# Mutating a nanobody against a MaoC-like domain-containing protein

The target was a MaoC-like domain-containing protein from Rhodospirillales.

Target sequence: MSSAVAAYTFDQLVPGQVVAFEHTITEAEIDAFSALSGDISPLHISDEFAHDLGFPGRVAHGALMTALVSRLFGVHLPGRYCLVQSLAMTYLVPVHAGDRLELSARVKQLSEAVRSFSADVGVIRLADDVLVARGKAQIGFTA

Starting nanobody, numbered sequentially rather than by an antibody scheme: QVQLQESGGGLVQPGGSLRLSCAASGTSYRLKYMGWYRQAPGKERELVASIDRISDIEYAESVEGRFTISRDNVKNTLYLQMNSLKPEDTAMYYCRDRLRNSWGQGTQVTVSS

Here is the predicted structure of the unmutated complex.
């Protein structure tokens, strides 16, 4: 029953504010992203290719992580009025199907003049608390 | 629902030290995204120190080198060690669970000049 999409306005944000969600990567998601993006690089679609290179299985696209990060802003902070102005990601550790992740964003700077904020993004693999990706975003508002 | 209770505030002379504690209670609660904030009379509440899930720590410039945030997930307690206190540090100090947007009641720190 509850709305899944937040509705923060700029004036409701507090420095250091955090949103997070957990997500388990699935084989189906990797396949769907390959189909959507056309990125059929063997590392993403072939377990045999990945095994030959020493990975435990095929690797999820870095951009799939970035797509999940978009949910932090478009759904959780600020949600409804979100306008992502920039998002830069660094992928540190390969991610595989079955990995449980926590994706988080925290408010860094609030700019009153342009009514936007910067955020730091983290993606953590929960099995061993390893940072698998990090990012920086600049977020504006549509209203 | 998490409940946060600060303690350890008080009156101290410039140059002195205080250690604030924030006890968290609630079913199976773990301290993940926590912070200390402060509010002086007539001013906005400001973030003083934060600690994230994998112990990434940030401090306000005005307190860096003097204040230390830490947590003990066995005792479910967040700490703020405040050294070299200045009159400008006088404020009500609040513990916050930054993910759940839950605040403690606050503890007063007064540094007499």
């Amino acid at each position: 029953m509850s709305s899944a999409v937040a509705a923060y306005t700029f004036d409701q944000l507090v420095p250091g504010q955090v949103v997070a969600f957990e997500h388990t990567i699935t084989e189906a998601e990797i396949d769907a992203f390959s189909a959507l993006s056309g990125d059929i690089s063997p590392l993403h679609i072939s377990d045999e290719f990945a095994h030959d290179l020493g990975f435990p299985g095929r690797v999820a696209h870095g951009a799939l992580m970035t797509a999940l990060v978009s949910r932090l802003f478009g759904v959780h902070l600020p949600g409804r009025y979100c306008l992502v102005q920039s998002l830069a990601m660094t992928y540190l550790v390969p991610v595989h199907a079955g990995d449980r992740l926590e994706l988080s964003a925290r408010v860094k700077q609030l700019s009153e003049a342009v009514r936007s904020f910067s955020a730091d993004v983290g993606v953590i693999r929960l099995a061993d608390d390893v940072l698998v990706a990090r990012g920086k975003a600049q977020i504006g508002f549509t209203a | 629902q998490v409940q946060l209770q600060e303690s350890g505030g008080g009156l101290v002379q410039p140059g002195g030290s205080l250690r604030l504690s924030c006890a968290a209670s609630g079913t199976s609660y773990r301290l993940k995204y926590m912070g200390w904030y402060r509010q002086a009379p007539g001013k906005e509440r400001e973030l003083v120190a934060s600690i994230d899930r994998i112990s990434d720590i940030e401090y306000a410039e005005s307190v860096e080198g003097r204040f230390t945030i830490s947590r003990d997930n066995v005792k479910n307690t967040l700490y703020l060690q405040m050294n070299s206190l200045k009159p400008e540090d006088t404020a009500m100090y609040y513990c916050r669970d930054r993910l759940r947007n839950s605040w403690g009641q606050g503890t007063q720190v007064t540094v007499s000049s």

All structures and outcomes here were computed rather than measured, so experiments might show something different.

## R53G and E58R

The way I read the prediction, R53G with E58R was a large loss for binding against the starting design, the first baseline. In the binder's CDR2 loop, R53 had formed salt bridges with target E102 and D129, and E58 with target R106 and K108. The variant could not be placed reliably on the target. Glycine removed one charged side chain and arginine reversed the other's charge, so either mutation could have been responsible.

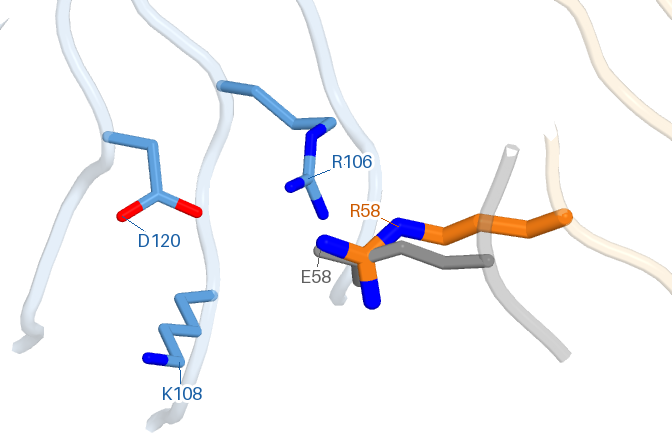
E58R beside target R106, K108 and D120, with the old side chain gray, the new one orange and target residues blue. Only one of the repeated predictions is pictured each time, with dashes for its possible hydrogen bonds; a bond that most other predictions lack is treated as absent in the text.

## D52G

It seemed that D52G left predicted affinity higher. Binder D52 had formed a salt bridge with target R106, whereas glycine made no lasting contact. Binder R53 gained packing against target L126, and binder R98 against target G16, while binder E58 lost its packing against target R106. Perhaps D52 was dispensable because the binder's D56 and E58 already paired with that arginine. D52G joined the baseline.

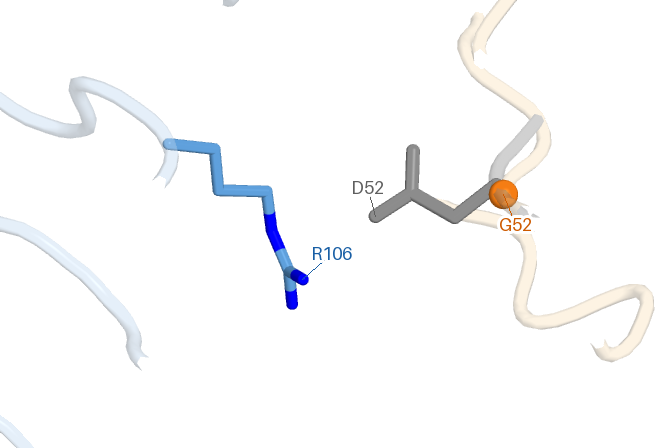
D52G beside target R106.

## E58W and L99F

The variant carrying E58W and L99F was expected to bind far more weakly than the baseline. Binder E58 had paired with target R106 and K108, and L99, in the binder's CDR3, had rested against target V18, V19 and A20. No dependable complex emerged. The lost charge or the bulk of either ring might explain this.

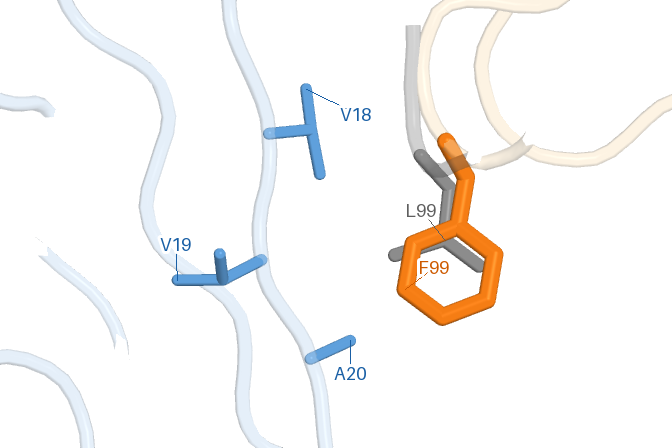
L99F beside target V18, V19 and A20.

## Y33F

With Y33F in place, the binder was predicted to bind much worse. Y33, in its CDR1, had lain against target V18 and E102 and hydrogen-bonded to the latter. The variant's position was uncertain, but phenylalanine lacks only tyrosine's hydroxyl, which suggested that this hydrogen bond mattered.

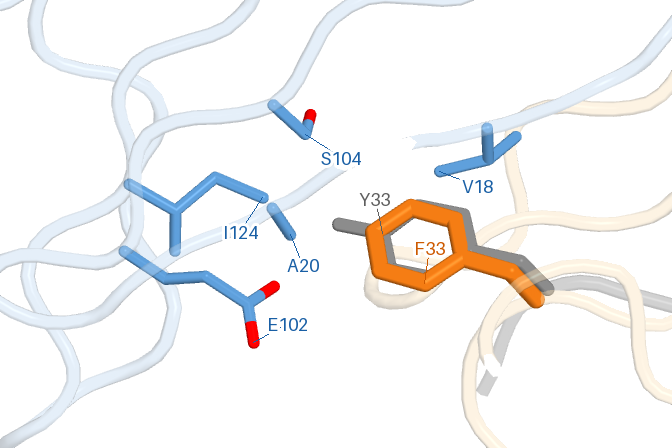
Y33F among target V18, A20, E102, S104 and I124.

## Y33Q and I54V

Once Y33Q and I54V were introduced, binding was expected to fall well below the baseline. No reliable arrangement was found. Glutamine can form hydrogen bonds but lacks the ring that binder Y33 had laid against target V18 and E102. Valine shortened binder I54, which had touched target I124 and D129. Either mutation may have loosened the fit.

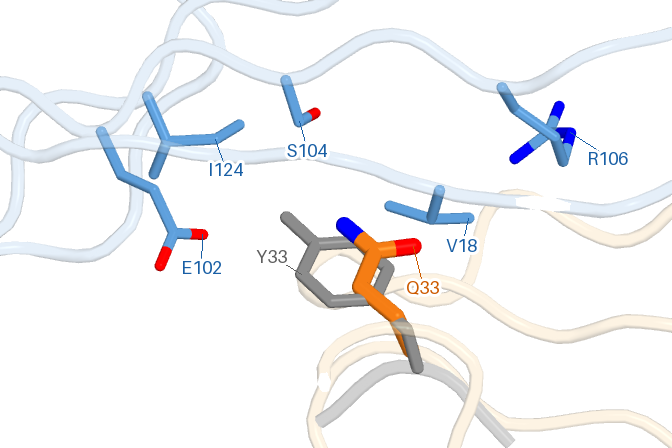
Y33Q among target V18, E102, S104, R106 and I124.

## R30S and R98Y

As I saw it, R30S with R98Y was a large loss for predicted binding. Serine gave up the salt bridge between binder R30 and target D129. Tyrosine kept binder R98's hydrogen bond to the target G16 backbone and reached target Q17, but lost the backbone-to-backbone bond with target V18.

Elsewhere, binder Y37 lost its hydrogen bond to target P15, and binder L99 its packing against target V18 and V19. New contacts from binder Y33 to target S104 and binder S50 to target R106 apparently did not compensate.

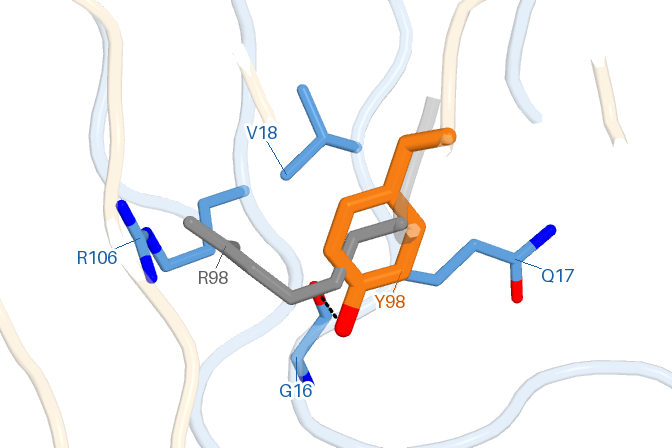
R98Y beside target G16, Q17, V18 and R106.

## R53S

R53S appeared to leave modelled affinity far lower. Binder R53 had paired with target E102 and D129 while leaning against target I124 and L126. The variant had no trustworthy placement. Serine, short and uncharged, probably could replace neither the salt bridges nor the packing.

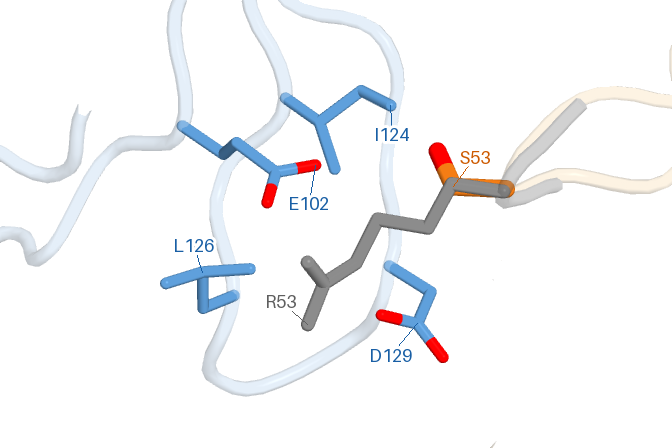
R53S among target E102, I124, L126 and D129.

## I54E and L99P

One would have expected the variant with I54E and L99P to bind much more weakly than the baseline. Its complex was unresolved, leaving two possible explanations. Glutamate put a negative charge where binder I54 had touched target I124 and the acidic D129. Proline constrained the backbone and removed the leucine that had covered target V18, V19 and A20.

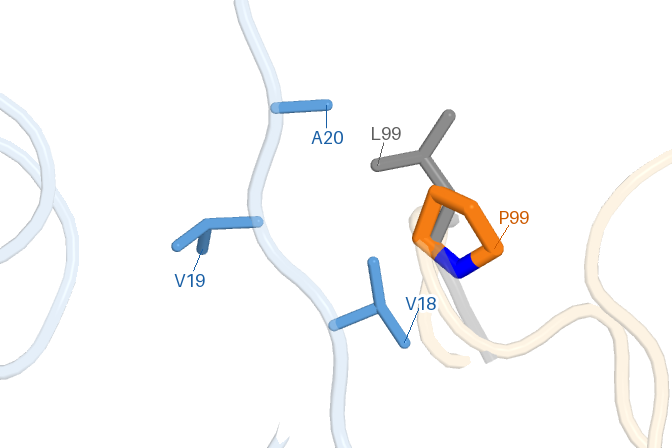
L99P, with the variant laid onto the earlier design's pose, beside target V18, V19 and A20.

## Y33F and D56L

With Y33F and D56L in place, computed binding was much worse. The mutations removed the hydroxyl that bonded to target E102 and a carboxylate that paired with target R106, and no convincing complex formed. Y33F had been very costly alone, so this variant said little about D56L.

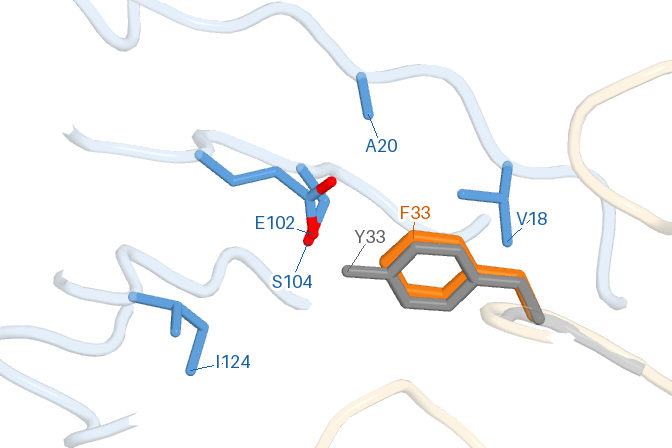
Y33F with target V18, A20, E102, S104 and I124.

## D56S

Once D56S was made, binding was expected to decrease sharply relative to the baseline. Binder D56 had formed a salt bridge with target R106, whereas serine held no consistent contact. With binder D52 already replaced, losing another acid near that arginine may have been too costly.

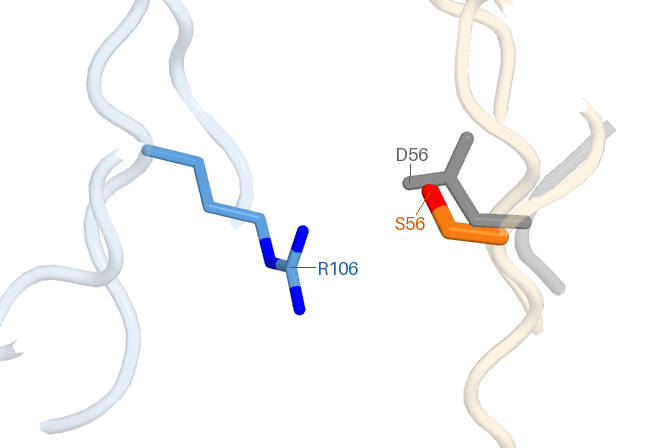
D56S beside target R106.

## R98F

By my reading, R98F was a large loss for modelled binding. Phenylalanine kept the hydrogen bond to target G16 and lay against target G16, Q17 and V18, but the backbone bond to V18 disappeared, as did binder L99's packing there. Binder K32 gained a salt bridge with target E22, and binder Y33 a contact with target S104. The resemblance to the R98Y variant suggested that a ring here disturbed CDR3's fit along the target strand.

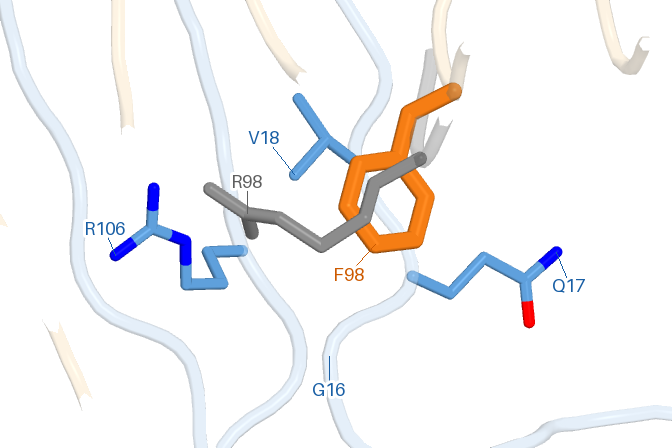
R98F beside target G16, Q17, V18 and R106.

## D56Y

It seemed that D56Y left predicted affinity much lower. The variant could not be positioned with confidence. Like serine, tyrosine lacked the charge that had paired binder D56 with target R106, and its bulk may have added a further problem.

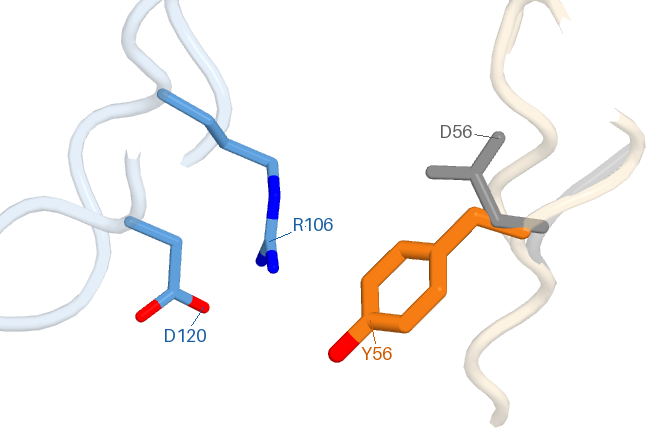
D56Y beside target R106 and D120.

## R98N

The R98N variant was expected to bind more tightly than the baseline. Asparagine gave up arginine's packing against target V18 but kept the hydrogen bond to target G16 and, unlike both aromatic replacements, the backbone bond to V18. A compact polar residue may have let CDR3 sit more comfortably against this strand.

Binder Y37 gained contact with target V14, while binder D56 lost its salt bridge with target R106. The contacts did not explain why that loss was tolerated here when D56S had fared so poorly. R98N was carried forward.

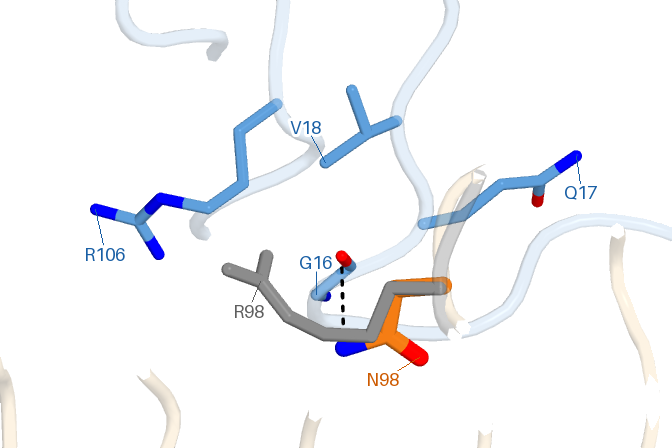
R98N beside target G16, Q17, V18 and R106.

## Y33V

With Y33V in place, the binder was predicted to bind far worse. Valine still touched target V18 but lost both the packing and the hydrogen bond with target E102. Binder K32 also lost its salt bridge to that glutamate, and binder I54 its contact with target D129. As with Y33F, a hydrophobic side chain alone seemed insufficient.

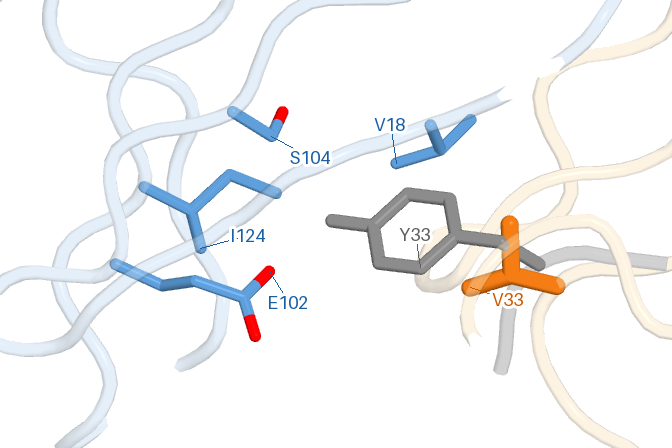
Y33V among target V18, E102, S104 and I124.

## S50T and N101G

Once S50T and N101G were introduced, binding was expected to increase over the baseline. Binder S50 had only grazed target R106, and threonine grazed target G16 as well. Binder N101 had brushed target Y8 and Q17, whereas glycine made no persistent contact. Binder L47 newly met target P15, and binder N98 met target Q17, so the benefit may have been indirect. Neither mutation could be credited alone, and both joined the baseline.

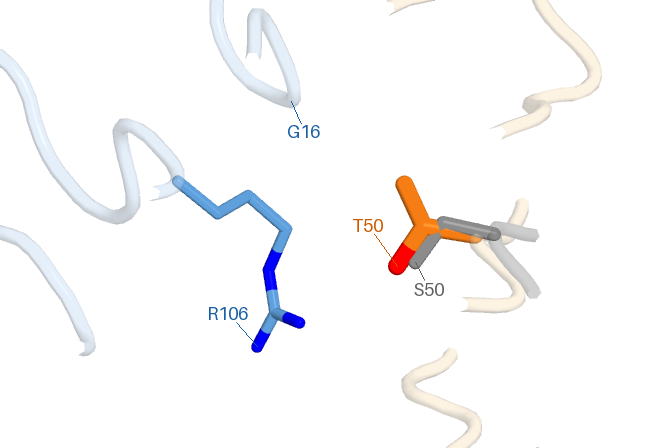
S50T beside target G16 and R106.

## E58D

The way I saw it, E58D was roughly a non-event for predicted binding. Aspartate kept the salt bridges with target R106 and K108. Being shorter, it lost packing against R106 but also avoided the nearby negative charge of target D120, effects that may have cancelled. The baseline kept E58.

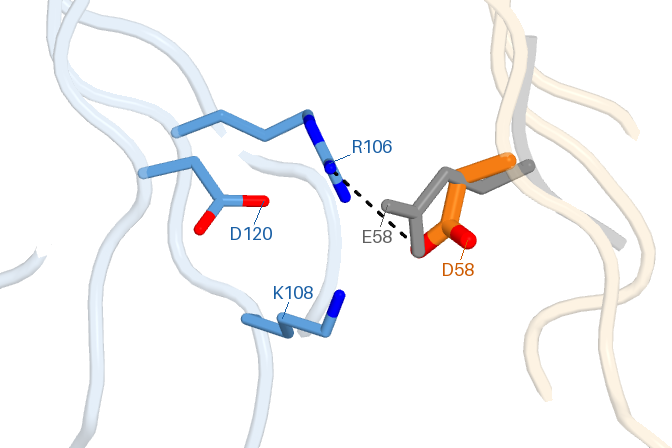
E58D beside target R106, K108 and D120.

## The design with S50T, D52G, R98N and N101G

The best design carried these four mutations and was predicted to bind far better than the start, with a confidently modelled interface.

Final sequence: QVQLQESGGGLVQPGGSLRLSCAASGTSYRLKYMGWYRQAPGKERELVATIGRISDIEYAESVEGRFTISRDNVKNTLYLQMNSLKPEDTAMYYCRDNLRGSWGQGTQVTVSS

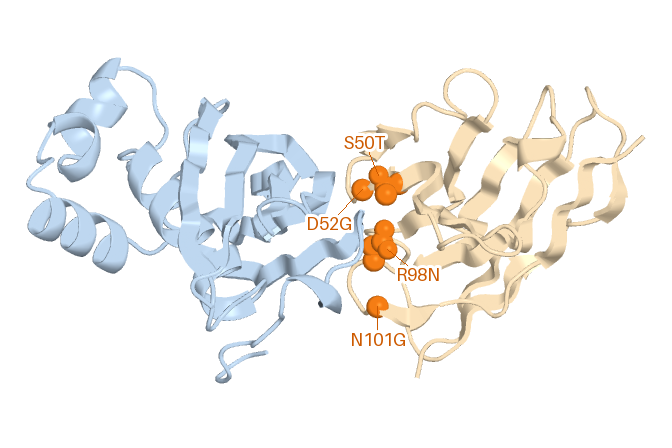
The whole final complex, with the target pale blue, the binder pale orange and side chains that differ from the start as orange spheres.

## What this target wanted from a binder

The predictions favored tyrosine at binder position 33, offering both a ring and a hydroxyl to target E102, and arginine at 53, spanning target E102 and D129. Near target R106 and K108, they favored keeping binder D56 and either acid at 58, but glycine at 52. Binder I54 and L99 supplied hydrophobic packing against target I124 and the V18–A20 stretch, respectively, though neither was mutated alone.

At binder position 98, the predictions favored a compact polar residue that preserved hydrogen bonds to the backbone of target G16 and V18. Nearby, the binder's Y37, L47, R96 and W103 covered the target loop at V14 and P15. The changes to avoid were aromatic rings at binder position 98, loss of the Y33 hydroxyl, and neutral replacements for R53 or D56.